# Fitting a nanobody to a charged helical face of a DinB-like protein

A surface that mixes charged side chains with small nonpolar patches poses an awkward problem. A binder has to cover the nonpolar parts without stripping water from charges it cannot pair. This site, on a DinB-like domain-containing protein from Enemella evansiae, was of that kind, with arginines and carboxylates scattered among alanines, leucines and methionine on helices and neighbouring loops.

Nothing here was made or assayed, and every structure and binding outcome is a prediction.

Target sequence: MYACSECGFGHRLDEAADVPARLRADTAALADLVRAAGVAVTTRPAAETWSPLEYACHVRDVLLTKREQVIEALLAGDEDDPPEARTMHRDERVLLEGYAESDPVTVDRQLRDAAELLASVLERVPPTAWDARLRYGWPTEAVRDLRWLAVHTWHEVRHHMRDVAAQLER

Starting nanobody: QVQLVESGGGLVQPRGSLRLSCAASGFTISDYLVSWYRQAPGKEREMVSTIGPKGKVKNYSDSVKGRFTISRDNAKNTVYLHMNSLKPEDTAVYYCNAFTDPDDPWGQGTQVTVSS

The two are predicted to dock like this:
């Protein structure tokens, strides 16, 4: 079982069926933590550390990107050469999409909707389709199934809840 | 061995109160964001409340806001959920989790039953 060295999150793939509900609940909790930043919501605590608003934009785009990766894996089926998961271009998006200049109220809505959009797709995955695969590059490149992708996406939400909470508690 | 152990559940009348405890062993809970979840029979496990590592930041689901209070005592390596104004729909097994890397990241939970 893989565990994140930064936040301690363990990737228990046998919990994948619970991820839709956890994404909805934990993304809503993340949105509330971001809102709790108040006037500091756009403030980077250091040049190399995102603001709460930038974290919210990032998690929104993780959810949207992962939704498309789930759909791609389902469409490919059980192929010998599974599709490559496209990168989300994590750092380039910050400037390209103007994360720092985003409206916090709009981002709050988008974040909650992104979670619902992914959760809805995952809830429709038939039991026999959870073995659908794609080539995924993190933490190292490997062929991974939808269980991995679902649990890893939920990890991203929990991971960044910790990042935002740590900033608020300074 | 990393472990979180829930306790303090029980049978309570409507509008009653309970305090749940989440005791950590094998790791220092003050480094972690901790959440309480609950699961009623036949339902998915849902988040109830979250507390930041220092206890300064707290979040609650809409269903429990104003009734439940989360707190932590890092010297005792423990997180608490104080539940007031309990309702029958609060009946569930309650779990805490910091999502550390144990072989079994969910504990056994503690049953809360609010009589109807």
């Amino acid at each position: 079982m893989y565990a994140c060295s930064e936040c301690g999150f363990g990737h228990r793939l046998d919990e994948a069926a619970d991820v839709p509900a956890r994404l909805r609940a934990d993304t809503a909790a993340l949105a509330d933590l971001v809102r709790a930043a108040g006037v500091a919501v756009t403030t980077r605590p250091a040049a190399e550390t995102w603001s709460p608003l930038e974290y919210a934009c990032h998690v929104r785009d993780v959810l949207l990107t992962k939704r498309e990766q789930v759909i791609e894996a389902l469409l490919a089926g059980d192929e010998d050469d599974p599709p490559e998961a496209r990168t989300m271009h994590r750092d380039e998006r910050v400037l390209l999409e103007g994360y720092a200049e985003s409206d916090p109220v709009t981002v709050d809505r988008q974040l909650r909707d992104a979670a619902e959009l992914l959760a809805s797709v995952l809830e429709r995955v038939p039991p026999t389709a959870w073995d659908a695969r794609l080539r995924y590059g993190w933490p190292t490149e490997a062929v991974r199934d939808l269980r991995w992708l679902a649990v890893h996406t939920w990890h991203e939400v929990r991971h960044h809840m910790r990042d935002v909470a740590a900033q608020l508690e300074r | 061995q990393v472990q979180l152990v829930e306790s303090g559940g029980g049978l309570v009348q409507p509008r009653g109160s309970l305090r749940l405890s989440c005791a950590a062993s094998g790791f220092t809970i003050s480094d972690y964001l901790v959440s309480w979840y609950r699961q009623a029979p036949g339902k998915e496990r849902e988040m109830v409340s979250t507390i930041g590592p220092k206890g300064k930041v707290k979040n609650y689901s809409d269903s429990v806001k104003g009734r439940f209070t989360i707190s932590r005592d890092n010297a005792k390596n423990t997180v608490y959920l104080h539940m007031n104004s309990l309702k029958p729909e609060d009946t569930a097994v309650y779990y805490c989790n910091a999502f550390t890397d144990p072989d079994d990241p969910w504990g056994q939970g503690t049953q809360v039953t609010v009589s109807s």

Numbering runs sequentially along each chain, not by an antibody scheme. Each variant was built on the best design so far, the parent sequence.

## 1. Val57 to Trp and Pro102 to Phe

In the binder's CDR2, Val57 lay against target Leu168 and Glu169, with a backbone hydrogen bond to the latter. Pro102, in CDR3, grazed target Met1 and Arg12. With Trp and Phe in their places, predicted affinity was lower than the parent's, and both were dropped. The variant could not be placed reliably. Either ring may have been too bulky, but the pair could not be separated.

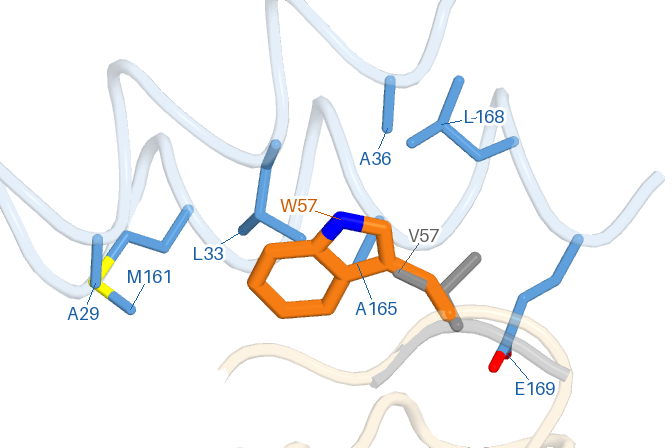
Val57 to Trp on the parent pose, with the old side chain gray, the new one orange, and target residues including Leu168 and Glu169 blue. Here and below, any dashes link polar atoms that lie close in one sampled model; some don't hold up in repeat predictions, and the text doesn't count them.

## 2. Phe99 to Trp and Thr100 to Asn

In CDR3, Phe99 rested on target Phe9, Trp154 and Arg158 and made a main-chain hydrogen bond with Gly10, while Thr100 brushed target Gly8 and Gly10. With Trp and Asn introduced, predicted affinity rose sharply, and this became the parent sequence.

The pose shifted. Trp99 lay across target Asp26, Ala29, Arg158 and Met161, while Asn100 met Cys7, Phe9 and Arg158 and hydrogen-bonded to that arginine's backbone. Binder Leu33, Tyr37 and Met47 gained packing on target Ala165, Ala25 and Asp32 respectively, although some hydrogen bonds were lost. The broader ring plausibly bridged two helices, but neither swap could yet take the credit.

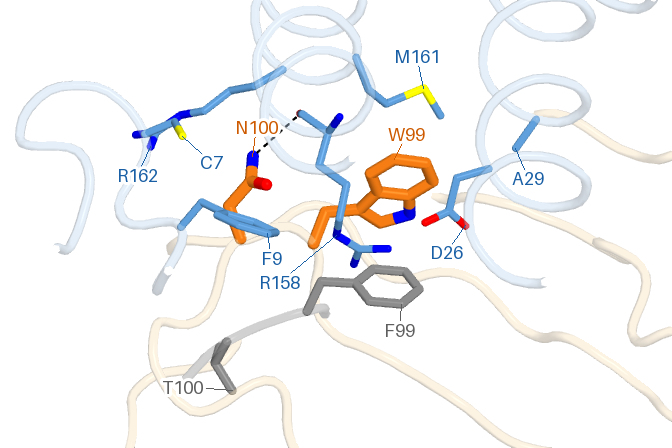
Phe99 to Trp and Thr100 to Asn, with the old binder on the new pose, near target Phe9, Asp26, Arg158 and Met161.

## 3. Trp99 to Asn

The binder's indole, spanning target Asp26, Ala29, Arg158 and Met161, was exchanged for a small amide. The predicted outcome was a heavy loss, so Trp stayed. No dependable pose emerged, probably because Asn could not cover the same surface.

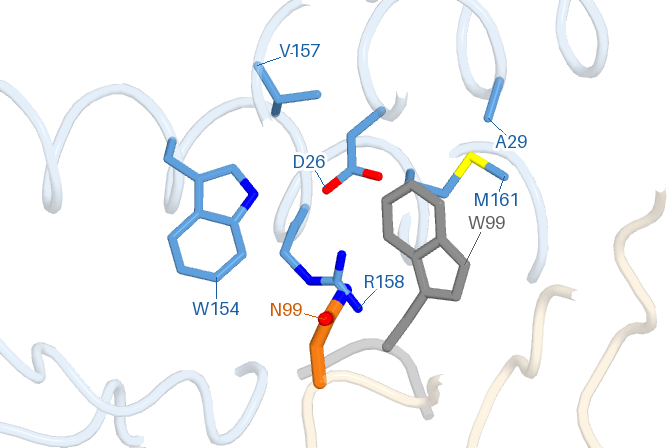
Trp99 to Asn on the parent pose, near target Asp26, Ala29, Arg158 and Met161.

## 4. Asp104 to Phe

Asp104 in CDR3 formed a salt bridge with target Arg22, while sitting near the like charge of Glu15. Phe was expected to weaken binding greatly and was not kept. The complex had no convincing arrangement. Pairing with arginine seemed to be worth more than any relief from the neighbouring glutamate.

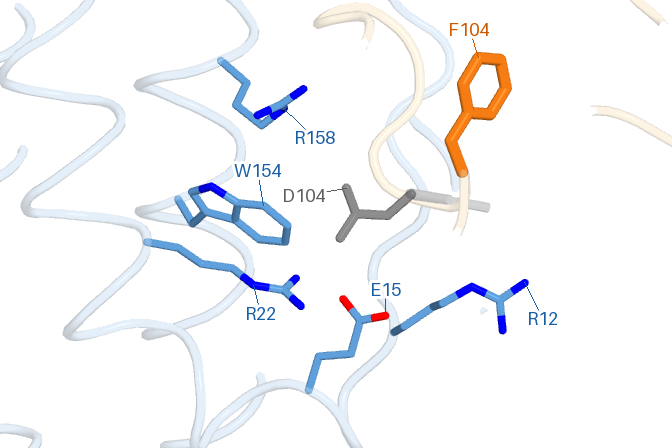
Asp104 to Phe, with target Arg12, Glu15, Arg22 and Arg158.

## 5. Leu33 to Lys and Gly55 to Gln

The binder's Leu33, in CDR1, sat on target Met161 and Ala165, and Gly55 in CDR2 offered its backbone to target Glu169. Relative to the parent sequence, Lys and Gln greatly weakened the modelled association and were discarded. The pose was uncertain. A charge on a nonpolar patch could be responsible, as could a side chain in a turn suited to glycine.

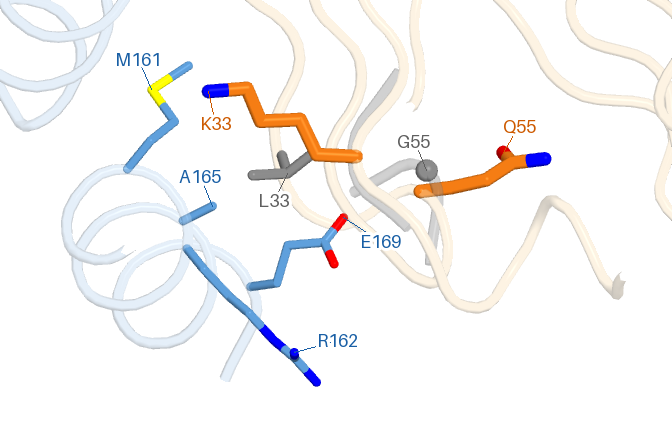
Leu33 to Lys and Gly55 to Gln on the parent pose, near target Met161, Ala165 and Glu169.

## 6. Pro102 to Gly

Binder Pro102 only skimmed target Met1, Gly8, Gly10 and Arg12. The Gly variant had far lower predicted affinity, and Pro was retained.

Gly102 made no persistent contact. Binder Pro53 gained packing on target Glu169, but Asn100 lost target Cys7 and its hydrogen bond to Arg158, and Asn59 left target Leu33. Glycine's flexibility may have loosened CDR3 and unsettled its neighbours.

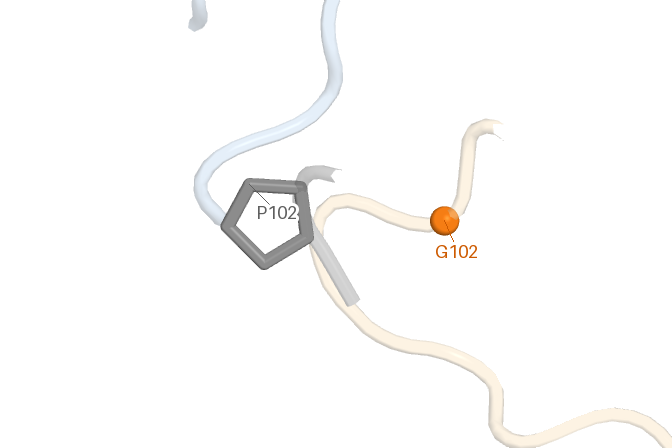
Pro102 to Gly, with the old binder on the new pose and no target residue near enough to draw.

## 7. Leu33 to Thr and Pro53 to Ala

Binder Leu33 covered target Met161 and Ala165, whereas Pro53 in CDR2 hardly reached target Glu169. With Thr and Ala introduced, predicted affinity fell steeply, and the parent sequence stood. No trustworthy pose resulted. The shorter, more polar Thr may have suited the patch poorly, though Ala53 could have contributed.

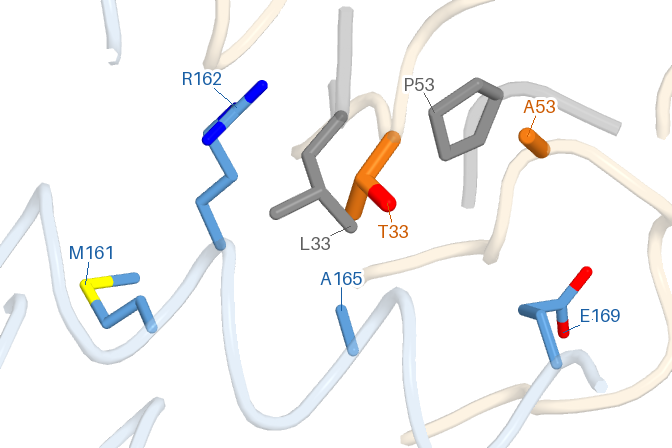
Leu33 to Thr and Pro53 to Ala, with target Met161, Arg162, Ala165 and Glu169.

## 8. Pro53 to Val

Binder Pro53, at the fringe of target Glu169, was now changed alone. The predicted outcome for Val was a gain, and it joined the parent sequence.

Val53 made a backbone hydrogen bond to Glu169. Proline has no amide hydrogen to donate, so the swap probably gave the CDR2 loop another donor for the carboxylate it already cradled.

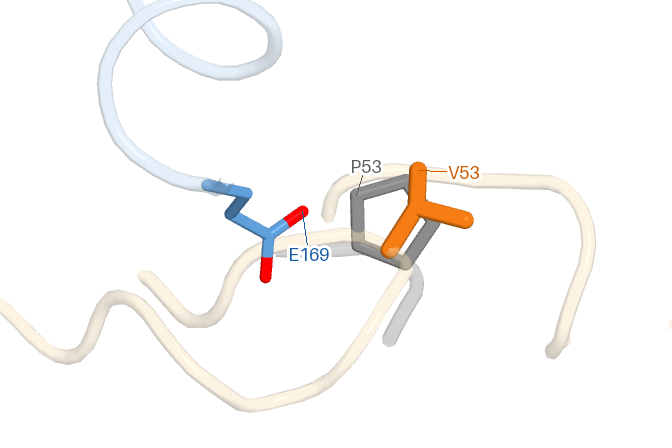
Pro53 to Val, beside target Glu169.

## 9. Leu33 to Val and Gly55 to Asn

Binder Leu33 still lay on target Met161 and Ala165, and the Gly55 backbone still bonded to Glu169. Val and Asn were expected to weaken binding severely, so neither was carried forward. The binder found no clear placement. Val kept the nonpolar character but had less reach, and its effect could not be told apart from losing the glycine.

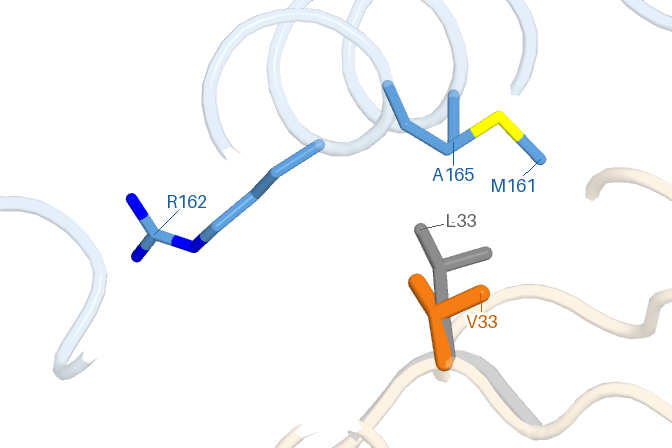
Leu33 to Val on the parent pose, near target Met161, Arg162 and Ala165.

## 10. Leu33 to Ile

This swap put an isomer in place of the binder leucine on target Met161 and Ala165. Ile greatly weakened the modelled association, and Leu remained. Again the pose was unresolved. Since size and hydrophobicity were preserved, shape was the likely cause, as Ile branches closer to the backbone. Position 33 alone might therefore account for the earlier paired losses involving it, leaving their partner swaps unjudged.

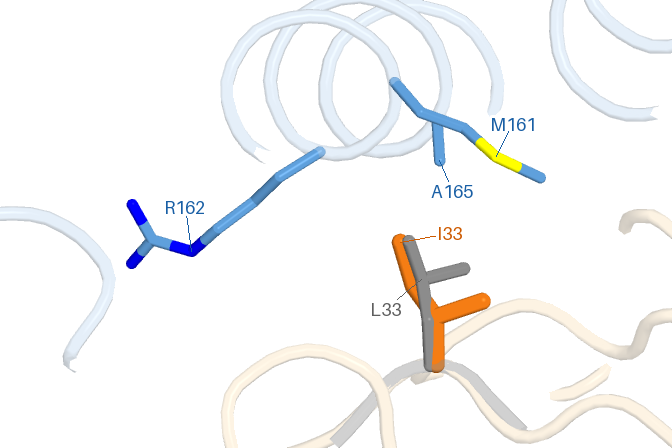
Leu33 to Ile, with target Met161, Arg162 and Ala165.

## 11. Trp99 to Phe

Binder Trp99, on target Asp26, Ala29, Arg158 and Met161, was returned to Phe while Asn100 stayed. Predicted affinity was much lower than the parent's, so Trp was kept.

Phe99 went back to target Phe9, Trp154 and Arg158, with a main-chain bond to Phe9. Starting hydrogen bonds returned, including binder Ser35 to target Arg158, but packing on target Ala25 and Ala165 was lost, as was binder Thr50's contact with Met161. The indole itself thus appeared to hold the shifted pose.

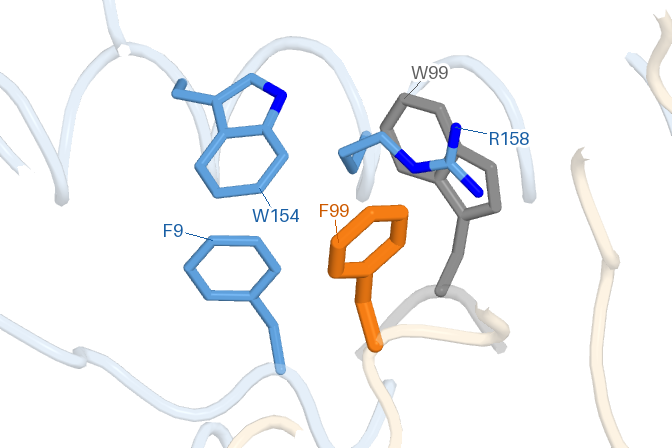
Trp99 to Phe, with the old binder on the new pose, near target Phe9, Trp154 and Arg158.

## 12. Asp101 to Arg

Asp101 in CDR3 had only glancing contact with target Gly8 and Arg12. With Arg introduced, predicted affinity rose, and the variant became the parent sequence.

Arg101 itself merely brushed target Gly8, Gly10 and Arg12. Elsewhere, target Arg158 gained a hydrogen bond from binder Tyr37 and a salt bridge from Asp104, while Asn100 left target Phe9. The benefit looked indirect, perhaps a resettling of this acidic loop, and Arg101's own contacts did not explain it.

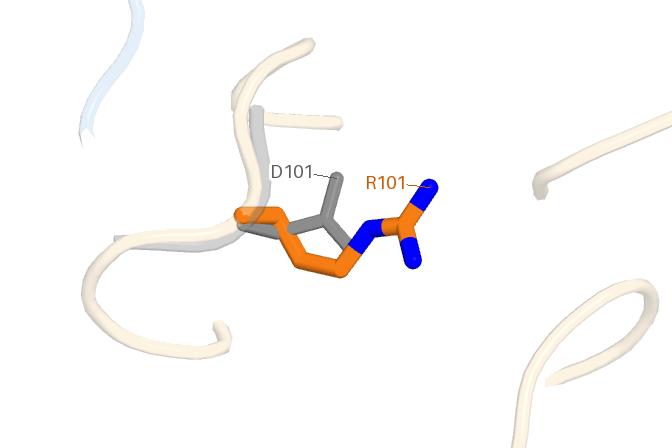
Asp101 to Arg, with no target residue near enough to draw.

## 13. Asn59 to Phe

Asn59 in CDR2 touched target Asp32 and Leu33 and hydrogen-bonded to the Asp32 backbone. The predicted outcome for Phe was a large loss, and Asn stayed.

The ring touched only Asp32, and binder Thr50 came off target Met161. Trading a hydrogen-bonding amide for a nonpolar ring beside a carboxylate was probably a poor exchange.

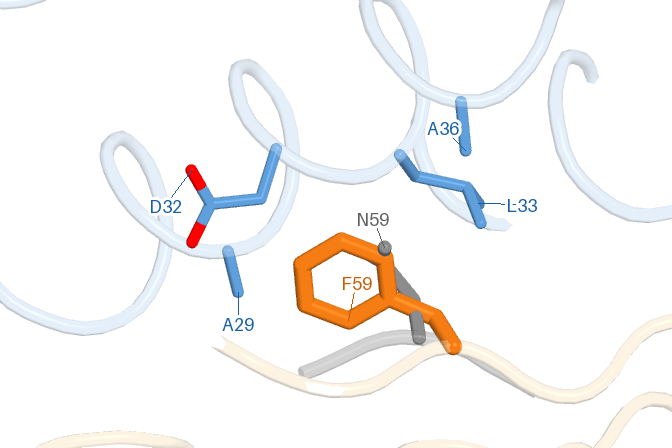
Asn59 to Phe, with target Ala29, Asp32, Leu33 and Ala36.

## 14. Gly52 to Arg and Asn97 to Ser

Gly52 in CDR2 lay just within reach of target Glu169, and Asn97 in CDR3 hydrogen-bonded to target Arg158. Arg and Ser together were expected to weaken binding substantially and were set aside. There was no reliable pose to inspect. Arg may have crowded the helix, or Ser may have fallen short of Arg158.

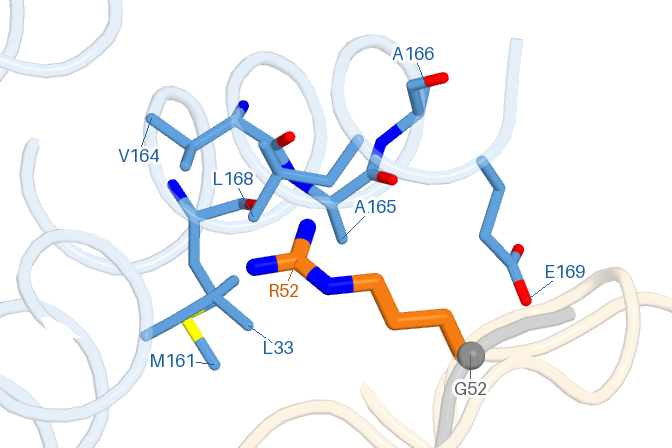
Gly52 to Arg on the parent pose, near target Met161, Ala165, Leu168 and Glu169.

## 15. Asp103 to Trp

Asp103 in CDR3 scarcely touched target Arg12. Relative to the parent sequence, Trp greatly weakened the modelled association and was not adopted.

The indole did settle against target Met1 and Arg12, but binder Tyr37 lost its hydrogen bond to target Arg158, and Glu44 its salt bridge with target Arg24. New packing at the rim apparently cost better interactions elsewhere.

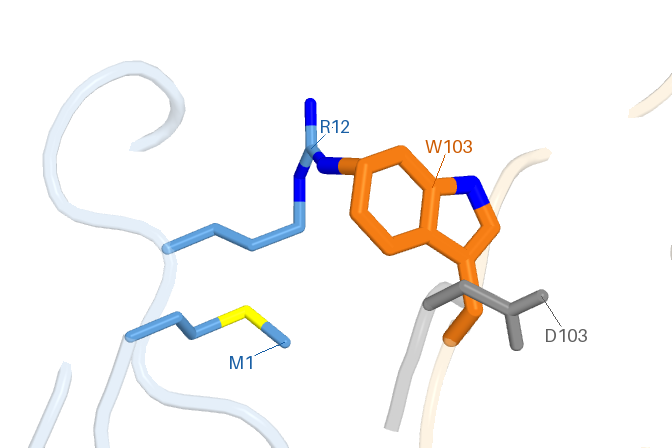
Asp103 to Trp, with target Met1 and Arg12.

## 16. Trp99 to Phe alongside Arg101

Binder Trp99, still across target Asp26, Ala29, Arg158 and Met161, was swapped for Phe in the parent carrying Arg101. Predicted affinity was lower, though less drastically than before, and Trp remained.

This time Phe99 stayed on Arg158 and Met161 but missed Asp26 and Ala29. Despite some new packing elsewhere, binder Leu33 and Thr50 both left Met161, and Leu33 also left Ala165. The smaller ring seemed unable to span both helices.

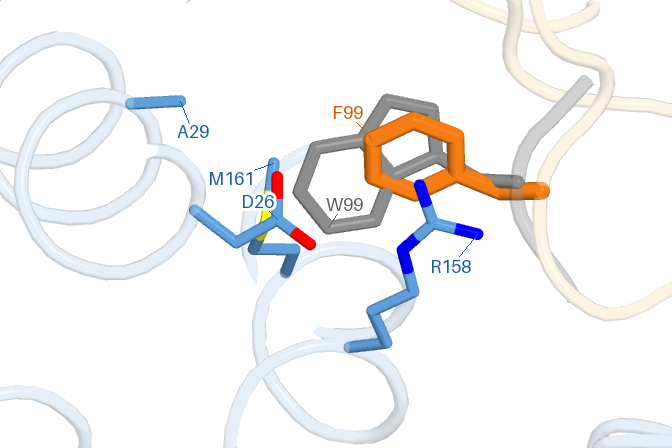
Trp99 to Phe, with target Asp26, Ala29, Arg158 and Met161.

## 17. Pro102 to Trp

Binder Pro102 now made a backbone hydrogen bond to target Arg12. With Trp introduced, predicted affinity held roughly steady, and the parent sequence was unchanged.

Trp102 kept that bond and added packing on target Met1, to no evident benefit. The position evidently had room for bulk, which suggested that glycine's problem had been flexibility.

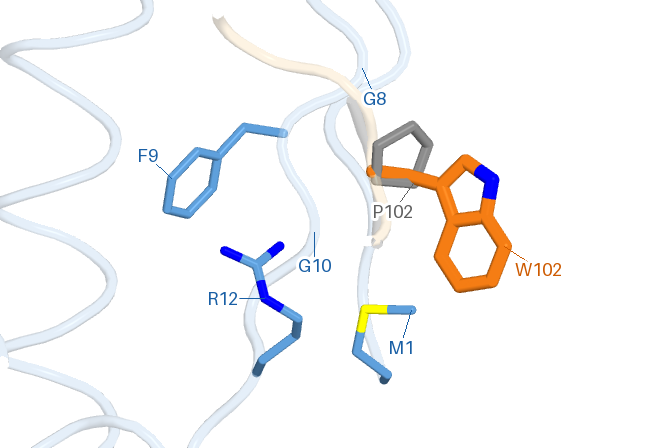
Pro102 to Trp, with target Met1, Phe9, Gly10 and Arg12.

## 18. Val57 to Ile

Binder Val57 lay on target Leu168 and Glu169, with a backbone bond to the glutamate. The predicted outcome for Ile was about a wash, so Val stayed.

Ile57 reached target Leu33 and Ala165 as well, but the backbone bond was no longer seen. The two effects may have cancelled.

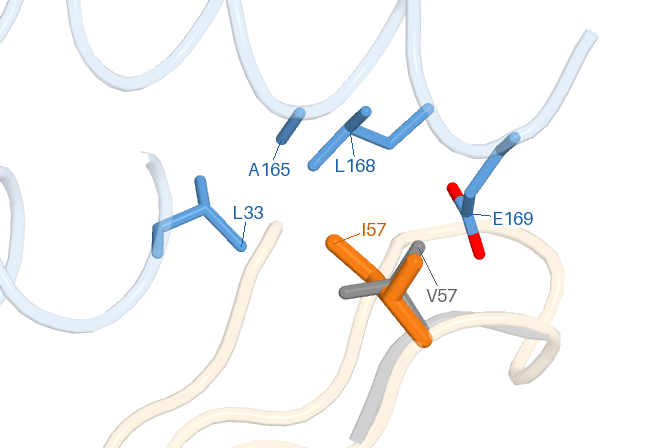
Val57 to Ile, with target Leu33, Ala165, Leu168 and Glu169.

## The resulting design

The best design was variant 12, carrying Pro53 to Val, Phe99 to Trp, Thr100 to Asn and Asp101 to Arg. It was predicted to bind far better than the start, with a confidently modelled interface.

Final sequence: QVQLVESGGGLVQPRGSLRLSCAASGFTISDYLVSWYRQAPGKEREMVSTIGVKGKVKNYSDSVKGRFTISRDNAKNTVYLHMNSLKPEDTAVYYCNAWNRPDDPWGQGTQVTVSS

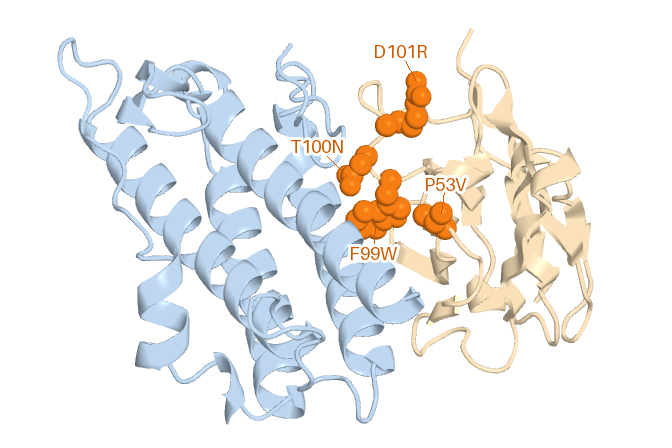
The final complex, with the target pale blue, the binder pale orange and the changed side chains as orange spheres.

## What the predictions favored at this site

The predictions favored a closely fitted nonpolar centre. Binder position 99 needed the breadth of Trp to reach from target Asp26 and Ala29 to Arg158 and Met161. Binder position 33 preferred Leu on target Met161 and Ala165, even over Ile.

Around that centre, the models favored polar partners. Target Glu169 took backbone hydrogen bonds from binder positions 53 to 57, with Val better than Pro at 53 and either Val or Ile serving at 57. Binder Asn59 suited the backbone of target Asp32. Target Arg158 was held by binder Tyr37, Asn97, Asn100 and Asp104, whose carboxylate also paired with target Arg12 and Arg22. Arg was preferred to Asp at binder position 101, apparently indirectly.

The changes to avoid, by these predictions, were shrinking Trp99, reshaping Leu33, putting glycine at 102, and replacing the binder's polar residues at 59, 103 or 104 with aromatic rings. Extra packing at the rim brought no predicted gain on its own.